The starting design was a nanobody (VHH) of 121 residues, modelled against a bacterial protein, the pyocin large subunit. All structures and binding outcomes described here came from computation rather than measurement.

Target sequence: MSLGYFLRVGDSTTCGGKILIGDPTLQWYGVFAAREGDMVSCGNYPGIFKVSGGVAATFDEGQALAGSLDSFSSCPCQAKFIPTILDSYSKD

Starting nanobody, numbered sequentially rather than by an antibody scheme: QVQLQESGGGLVQPGGSLRLSCAASGRILSYDAMSWFRQAPGKEREFVATAISAGGITFYADSVQGRFTVSRDNAKNTVYLQMNSLKPEDTAVYYCAIIRRSGSYDYDVYWGQGTQVTVSS

Structure prediction before any mutation:
């Protein structure tokens, strides 16, 4: 059993990228939740990339929520996300 | 449809400051991400800073954190980038962009024309 954390707009990747946009209808402590398919920058490569992968059985208007164990950036680094909140989910 | 126009670029010495402006001529949604990107010669555009009006959200690329500040003036439909402690590696064309959700997995990006910033002695 592993513990994952939900992600928000502005959260960093391990390569220095940032989640650029998220869901205005769902907020964690006043900041928009991130979802699979949301745009993300990369600290090593120019361009705009996407959140790849989502938390199983979570849907917010047809998109899965992003989570630290289930999501990575589609940038060439395939970087992981660094959560800033303690709201969490279990993964086996 | 949104049209964006940057201004405020120029030549500045290392350690100097500039303030860039991005005026929008179209509807800006409160949930749009208003971002700054830059493109150095021979490179692709890279992220610099973002402001989202809803929630007062701002964030920056690590390379500019603590030196650059993004802000909005909703009455003027304008976003600003205050650039302090400028370095030669900040030399680039700076582009304003709006990133807008257009569907579940789709986003539109609207770009301005760019404004040149040159940092050299």

The nanobody met the target with both its loops and its framework. Y31 in CDR1 and I52, A54 and I57 in CDR2 gathered around the target's F32. Binder F47 and F59 lay over target K18 and L20, and binder D62 formed a salt bridge with that lysine. CDR3 reached across target D38 and M39 to Q63, while framework residues 37, 44 and 45 met the target's P46–I48 loop. Each variant below was built on, and compared with, the best design so far, called the incumbent.

The first variant was F59Q+R100K. F59 in CDR2 had covered target V9, G10, K18, I19 and L20, whereas R100 in CDR3 only grazed target I21. The pair was predicted to bind worse. No reliable pose emerged, so the new contacts were unknown. A polar amide may have been a poor substitute for a ring on that largely nonpolar patch, but either replacement could have been responsible.

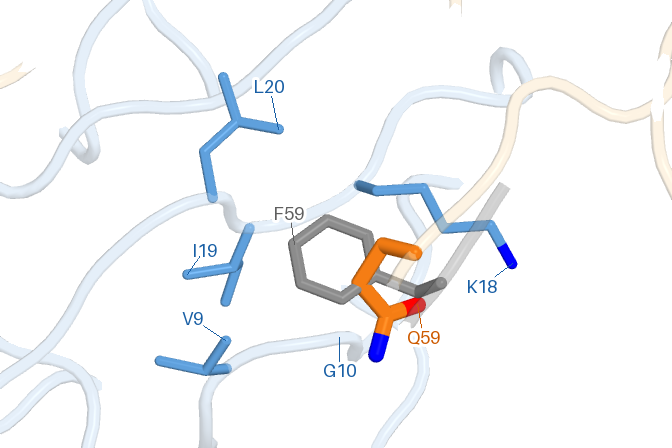
F59Q beside target V9, G10, K18, I19 and L20, with the old side chain in gray, the new one in orange and target residues in blue. These views use one predicted model apiece and draw its polar contacts as dashes; the discussion ignores those that don't recur across predictions.

R100Q changed only the arginine at the edge of target I21, removing its charge. Predicted affinity decreased, and the model again could not place the binder with confidence. So faint an original contact did not explain the loss.

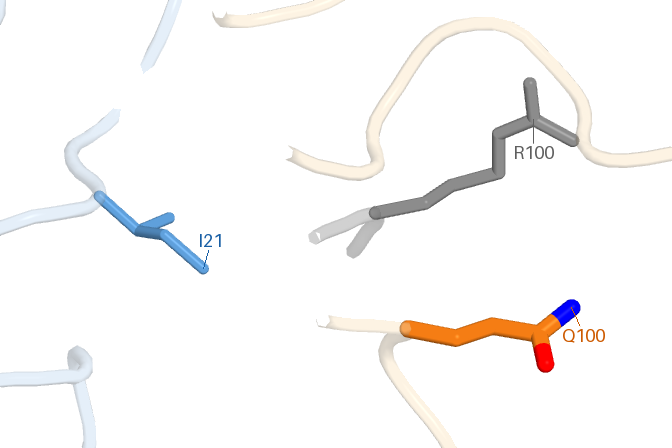
R100Q near target I21.

In CDR1, Y31I put a branched aliphatic side chain in place of the tyrosine resting on target P24 and F32. This was computed to be unfavorable. Without a dependable pose, the cause stayed unclear.

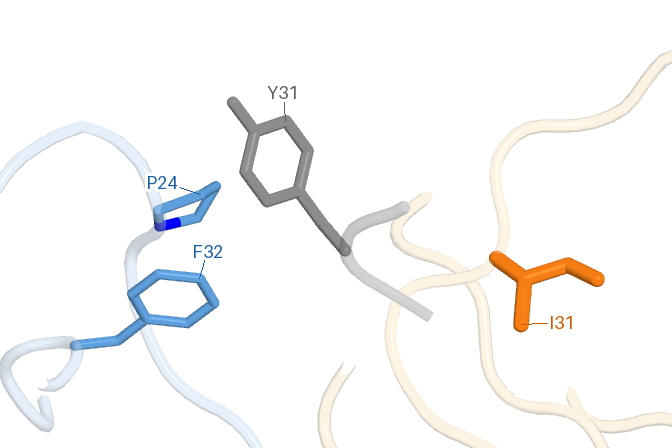
Y31I near target P24 and F32, with the two designs superimposed.

Y105S shrank a CDR3 residue that had lain against target E36, G37 and Q63 and made a backbone hydrogen bond to target K50. Predicted affinity increased greatly, and this variant became the incumbent. Serine kept only the contact with Q63. Binder R101 and S104 lost their hydrogen bonds to Q63, while S104 gained a backbone bond to target R35. The smaller residue may have let this version of the loop settle more comfortably.

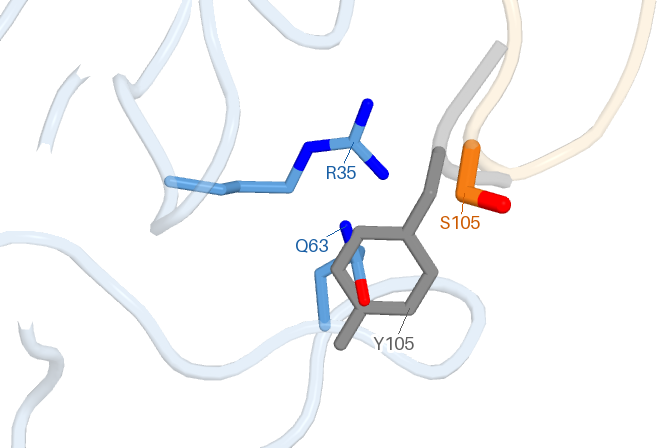
Y105S near target R35 and Q63, with the two designs superimposed.

Y31L offered leucine in place of the tyrosine on target P24 and F32. The variant was predicted to bind worse. Leucine touched the same two residues, so the contacts gave no clear reason, though neither leucine nor isoleucine had matched tyrosine.

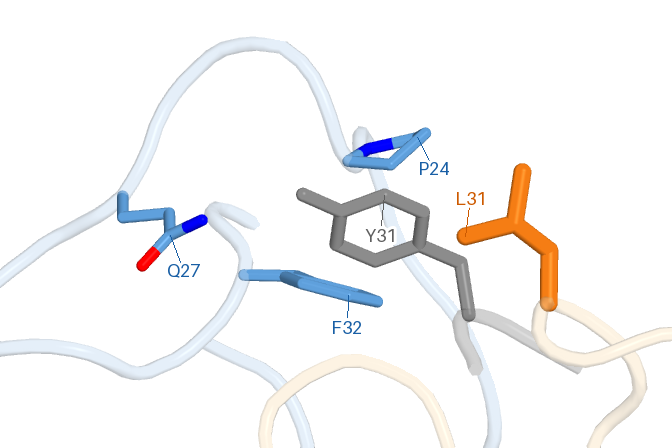
Y31L with target P24, Q27 and F32.

I57V trimmed one carbon from a CDR2 side chain that touched target V31 and F32. It was predicted to be helpful and was carried forward. Valine stayed on V31 but no longer reached F32, which perhaps eased crowding around that ring.

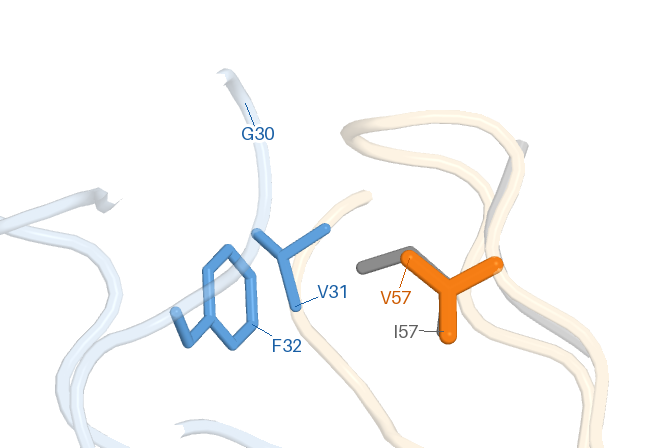
I57V with target G30, V31 and F32.

Y31S+A54L shrank the residue on target P24 and F32 while enlarging a CDR2 alanine that also touched F32. The combination was computed to be favorable, making it the new incumbent. S31 retained both contacts, and L54 sat against F32. Moving bulk from CDR1 to CDR2 may have given the ring a better nonpolar partner, although neither replacement was tested alone.

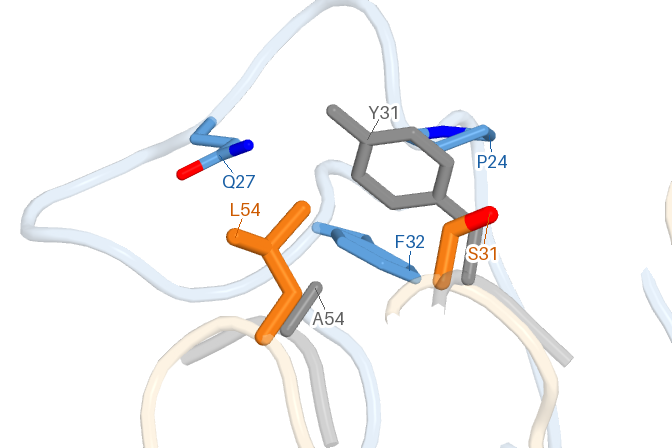
Y31S+A54L with target P24, Q27 and F32.

Next came I52V+S105R, which altered the CDR2 isoleucine on target F32 and the CDR3 serine on target Q63. Predicted affinity decreased sharply. V52 hardly reached F32. R105 stayed on Q63 and hydrogen-bonded to the backbone of target G62, but other CDR3 contacts disappeared: I99 with target M39, the R101 salt bridge with target E61, and the Y107 bond to the backbone of target G22. Looser packing at F32, a disturbed CDR3 or both could have accounted for the drop.

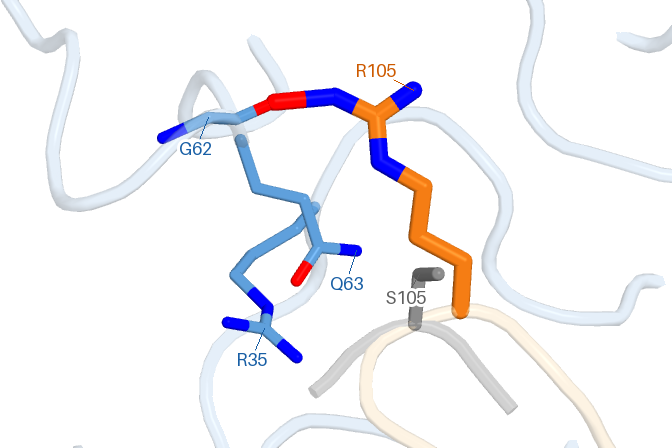
S105R, from I52V+S105R, with target R35, G62 and Q63.

S31K+I52T brought a charge to the position touching target P24 and F32, and a hydroxyl to the isoleucine's place on F32. This variant was predicted to bind far worse, and its pose was too uncertain to read. Two polar replacements beside an aromatic ring plausibly weakened a hydrophobic cluster.

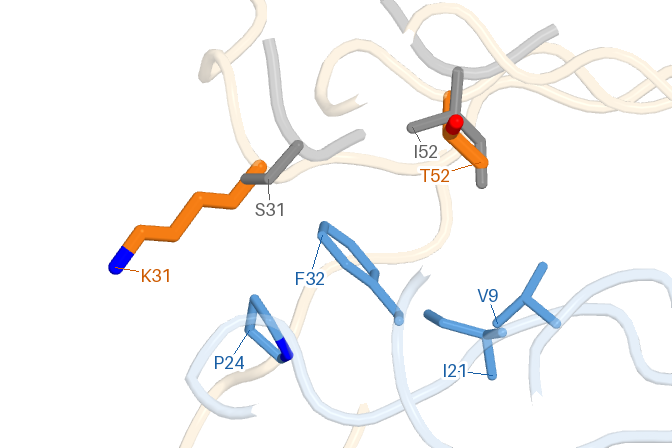
S31K+I52T with target V9, I21, P24 and F32.

Y107D replaced a well-connected CDR3 tyrosine, which lay on target I21, D38 and M39 and hydrogen-bonded to R35, D38 and the backbone of G22. The replacement was predicted to be harmful. Aspartate still touched M39 but placed its negative charge close to D38. Binder R101 traded its salt bridges with target D23 and E61 for one with D38, and I99 left M39. Charge repulsion and the missing ring probably both contributed.

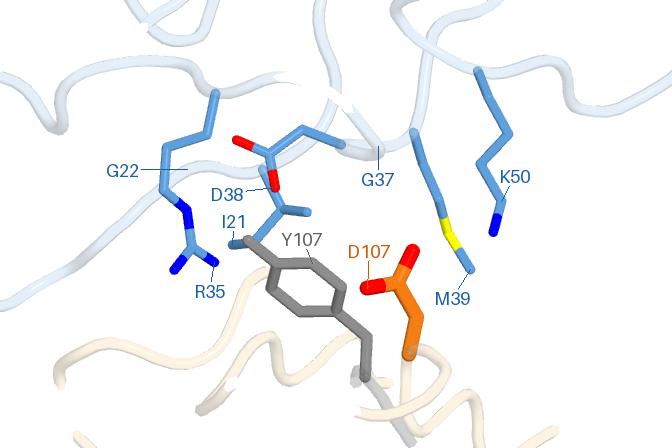
Y107D with target I21, G22, R35, G37, D38, M39 and K50.

L54M exchanged the leucine on target F32 for a more flexible nonpolar residue. Predicted affinity was essentially unchanged, and the incumbent kept its leucine. Methionine made the same contact, suggesting some tolerance for shape at this position.

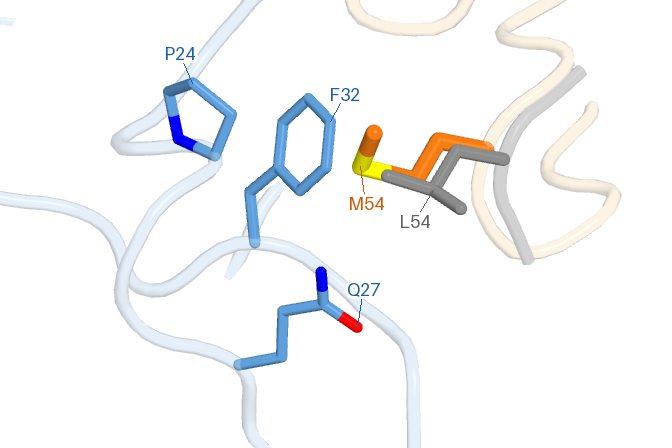
L54M with target P24, Q27 and F32.

In S31T+F59N, the serine on target P24 and F32 gained a methyl group, and the phenylalanine over target V9, G10, K18 and L20 became a short amide. The pair was computed to be strongly unfavorable. No trustworthy pose was found. As with F59Q, loss of the ring's broad nonpolar face was a plausible cause, but the accompanying replacement could not be ruled out.

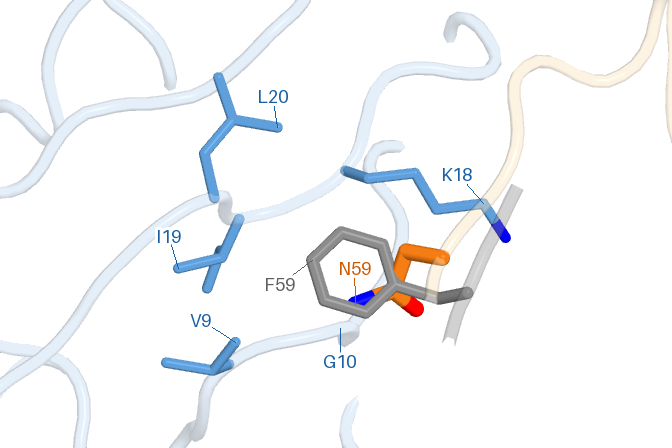
F59N, from S31T+F59N, with target V9, G10, K18, I19 and L20.

G55D added an acidic side chain to a CDR2 glycine that just brushed target G30. Predicted affinity fell steeply. Aspartate did touch target F32 and hydrogen-bond to its backbone, and binder A33 and I99 gained contacts with target I21 and L20, respectively. However, CDR3 lost contacts with target G22, P24 and E61. The turn may have needed glycine's flexibility, or a charge may have been costly beside F32.

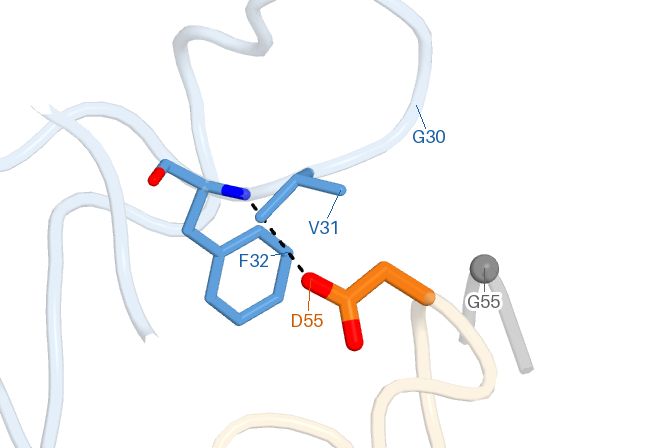
G55D with target G30, V31 and F32.

L54V+R101V+S105Y changed three sites at once. L54 had touched target F32, and S105 target Q63. R101 had rested on target P24 and formed salt bridges with D23 and E61, while lying near the like-charged R35. The variant was predicted to bind better and took over as incumbent. V54 remained on F32, and V101 nestled against I21 and P24. The restored Y105 lay on target E36, G37 and Q63, with hydrogen bonds to E36 and Q63. Binder Y107 gained contact with G37, although S31 left P24 and S104 lost its bond to R35.

Replacing the arginine may have relieved repulsion and made room for a tyrosine that had earlier been better removed. That remained an inference, since none of the three replacements was isolated.

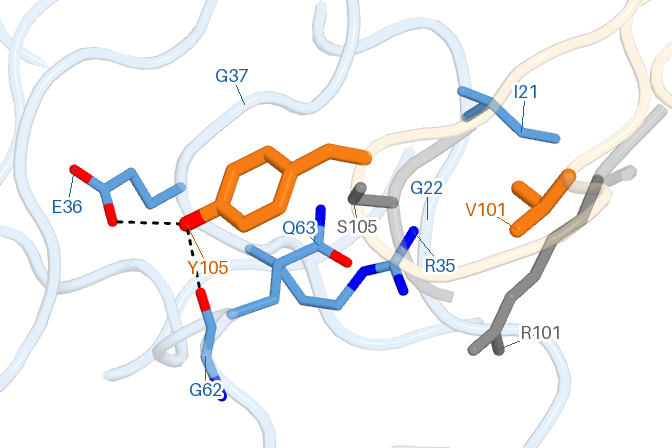
R101V and S105Y, from L54V+R101V+S105Y, with target I21, G22, R35, E36, G37, G62 and Q63.

V54L+F59V lengthened the residue on target F32 and shortened the one spanning target V9, G10, K18, I19 and L20. Together they were predicted to be harmful. L54 still met F32, but V59 reached only G10 and K18. That reduced coverage seemed the likelier cause, and it suggested that position 59 needed size as well as nonpolar character.

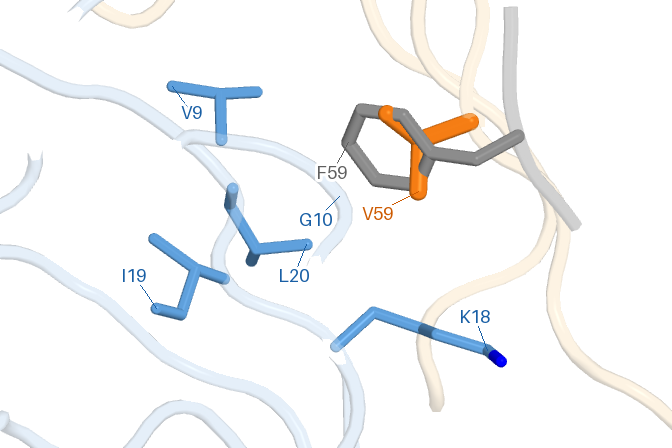
F59V, from V54L+F59V, with target V9, G10, K18, I19 and L20.

I52V+G103N shortened the isoleucine on target F32 and gave a side chain to a CDR3 glycine that skimmed target Q63. The result was predicted to bind much worse. V52 again nearly lost F32, and N103 found no stable partner. Binder D62 lost its salt bridge with target K18, and Y105 lost its bond to E36 and its contact with G37. The repeat cast suspicion on I52V, though replacing the glycine could also have distorted CDR3.

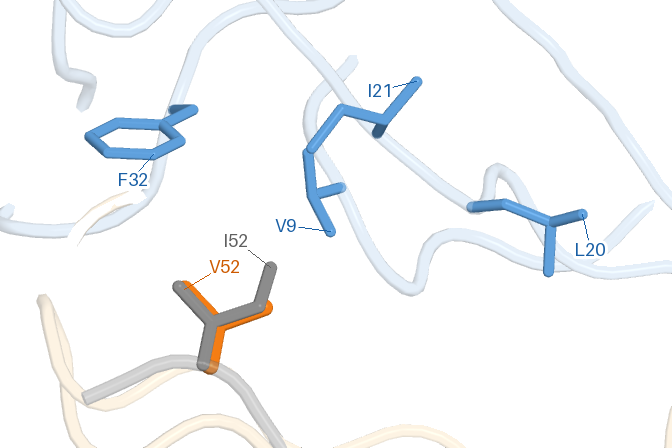
I52V, from I52V+G103N, with target V9, L20, I21 and F32.

S31Y+I52T+S104K altered two residues on target F32, along with a CDR3 serine in only fleeting contact with target E61, G62 and Q63. This set was computed to be highly unfavorable. Y31 touched both P24 and F32, and K104 touched G62 and bonded to the backbone of E61. T52, however, left F32 and only grazed target V9. The binder's D62 salt bridge and its contacts with target I19 and M39 also went. Every variant that shortened I52 had fared much worse in prediction, which suggested that its reach mattered, although it was never changed alone.

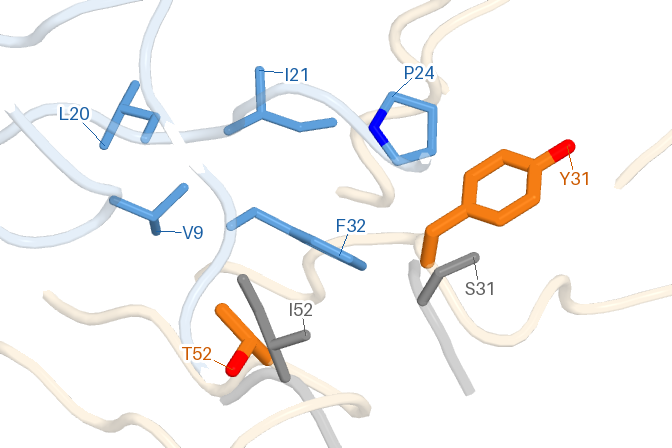
S31Y and I52T, from S31Y+I52T+S104K, with target V9, L20, I21, P24 and F32.

S104P put a rigid proline in place of the serine lightly touching target E61, G62 and Q63. It was predicted to be harmless but brought no gain, so serine stayed. Proline rested against E61, and the loop apparently tolerated the constraint.

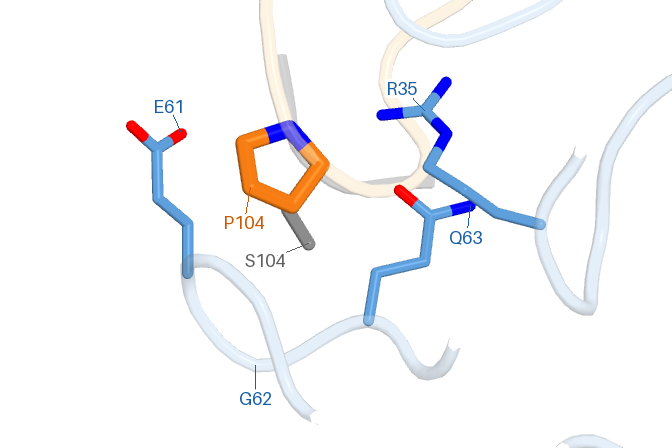
S104P with target R35, E61, G62 and Q63.

The best design overall was therefore the one produced by L54V+R101V+S105Y. It differed from the start by Y31S+A54V+I57V+R101V, with position 105 back at tyrosine. It was predicted to bind far better than the starting nanobody, and its interface was modelled with confidence.

Final sequence: QVQLQESGGGLVQPGGSLRLSCAASGRILSSDAMSWFRQAPGKEREFVATAISVGGVTFYADSVQGRFTVSRDNAKNTVYLQMNSLKPEDTAVYYCAIIRVSGSYDYDVYWGQGTQVTVSS

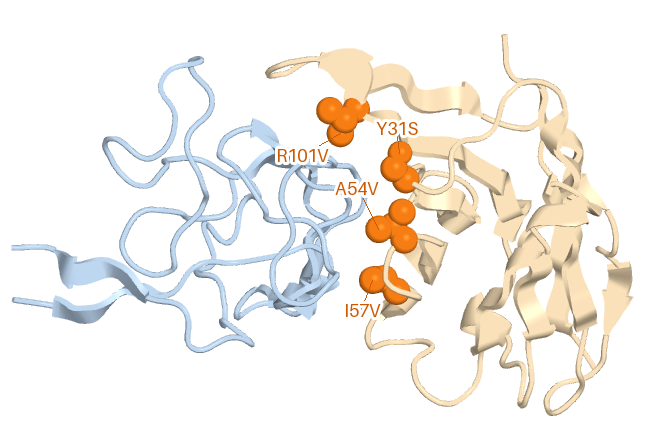
The whole final complex, with the target in pale blue, the binder in pale orange and side chains that differ from the start as orange spheres.

For this target, the predictions favored a close, mostly nonpolar fit around its F32 and neighboring V31: isoleucine at binder position 52, a modest hydrophobic residue at 54 and valine at 57, accompanied by serine at 31. They favored keeping the broad ring of binder F59 over the target's V9, G10 and K18–L20 patch. The framework supplied further contacts whose residues were never varied, including F47 on that patch, the D62 salt bridge and the residues along target P46–I48.

In CDR3, the predictions favored tyrosine at 107, where it could both cover target I21 and M39 and hydrogen-bond to D38. Position 105 depended on context: serine was preferred in the starting loop, while tyrosine served in the design with V101 against target I21 and P24. The computed results argued against an acid at 55 or 107 and against glutamine in place of R100. Less directly, since those replacements came in combinations, they warned against smaller or polar residues at 52 and 59 and against giving up G103.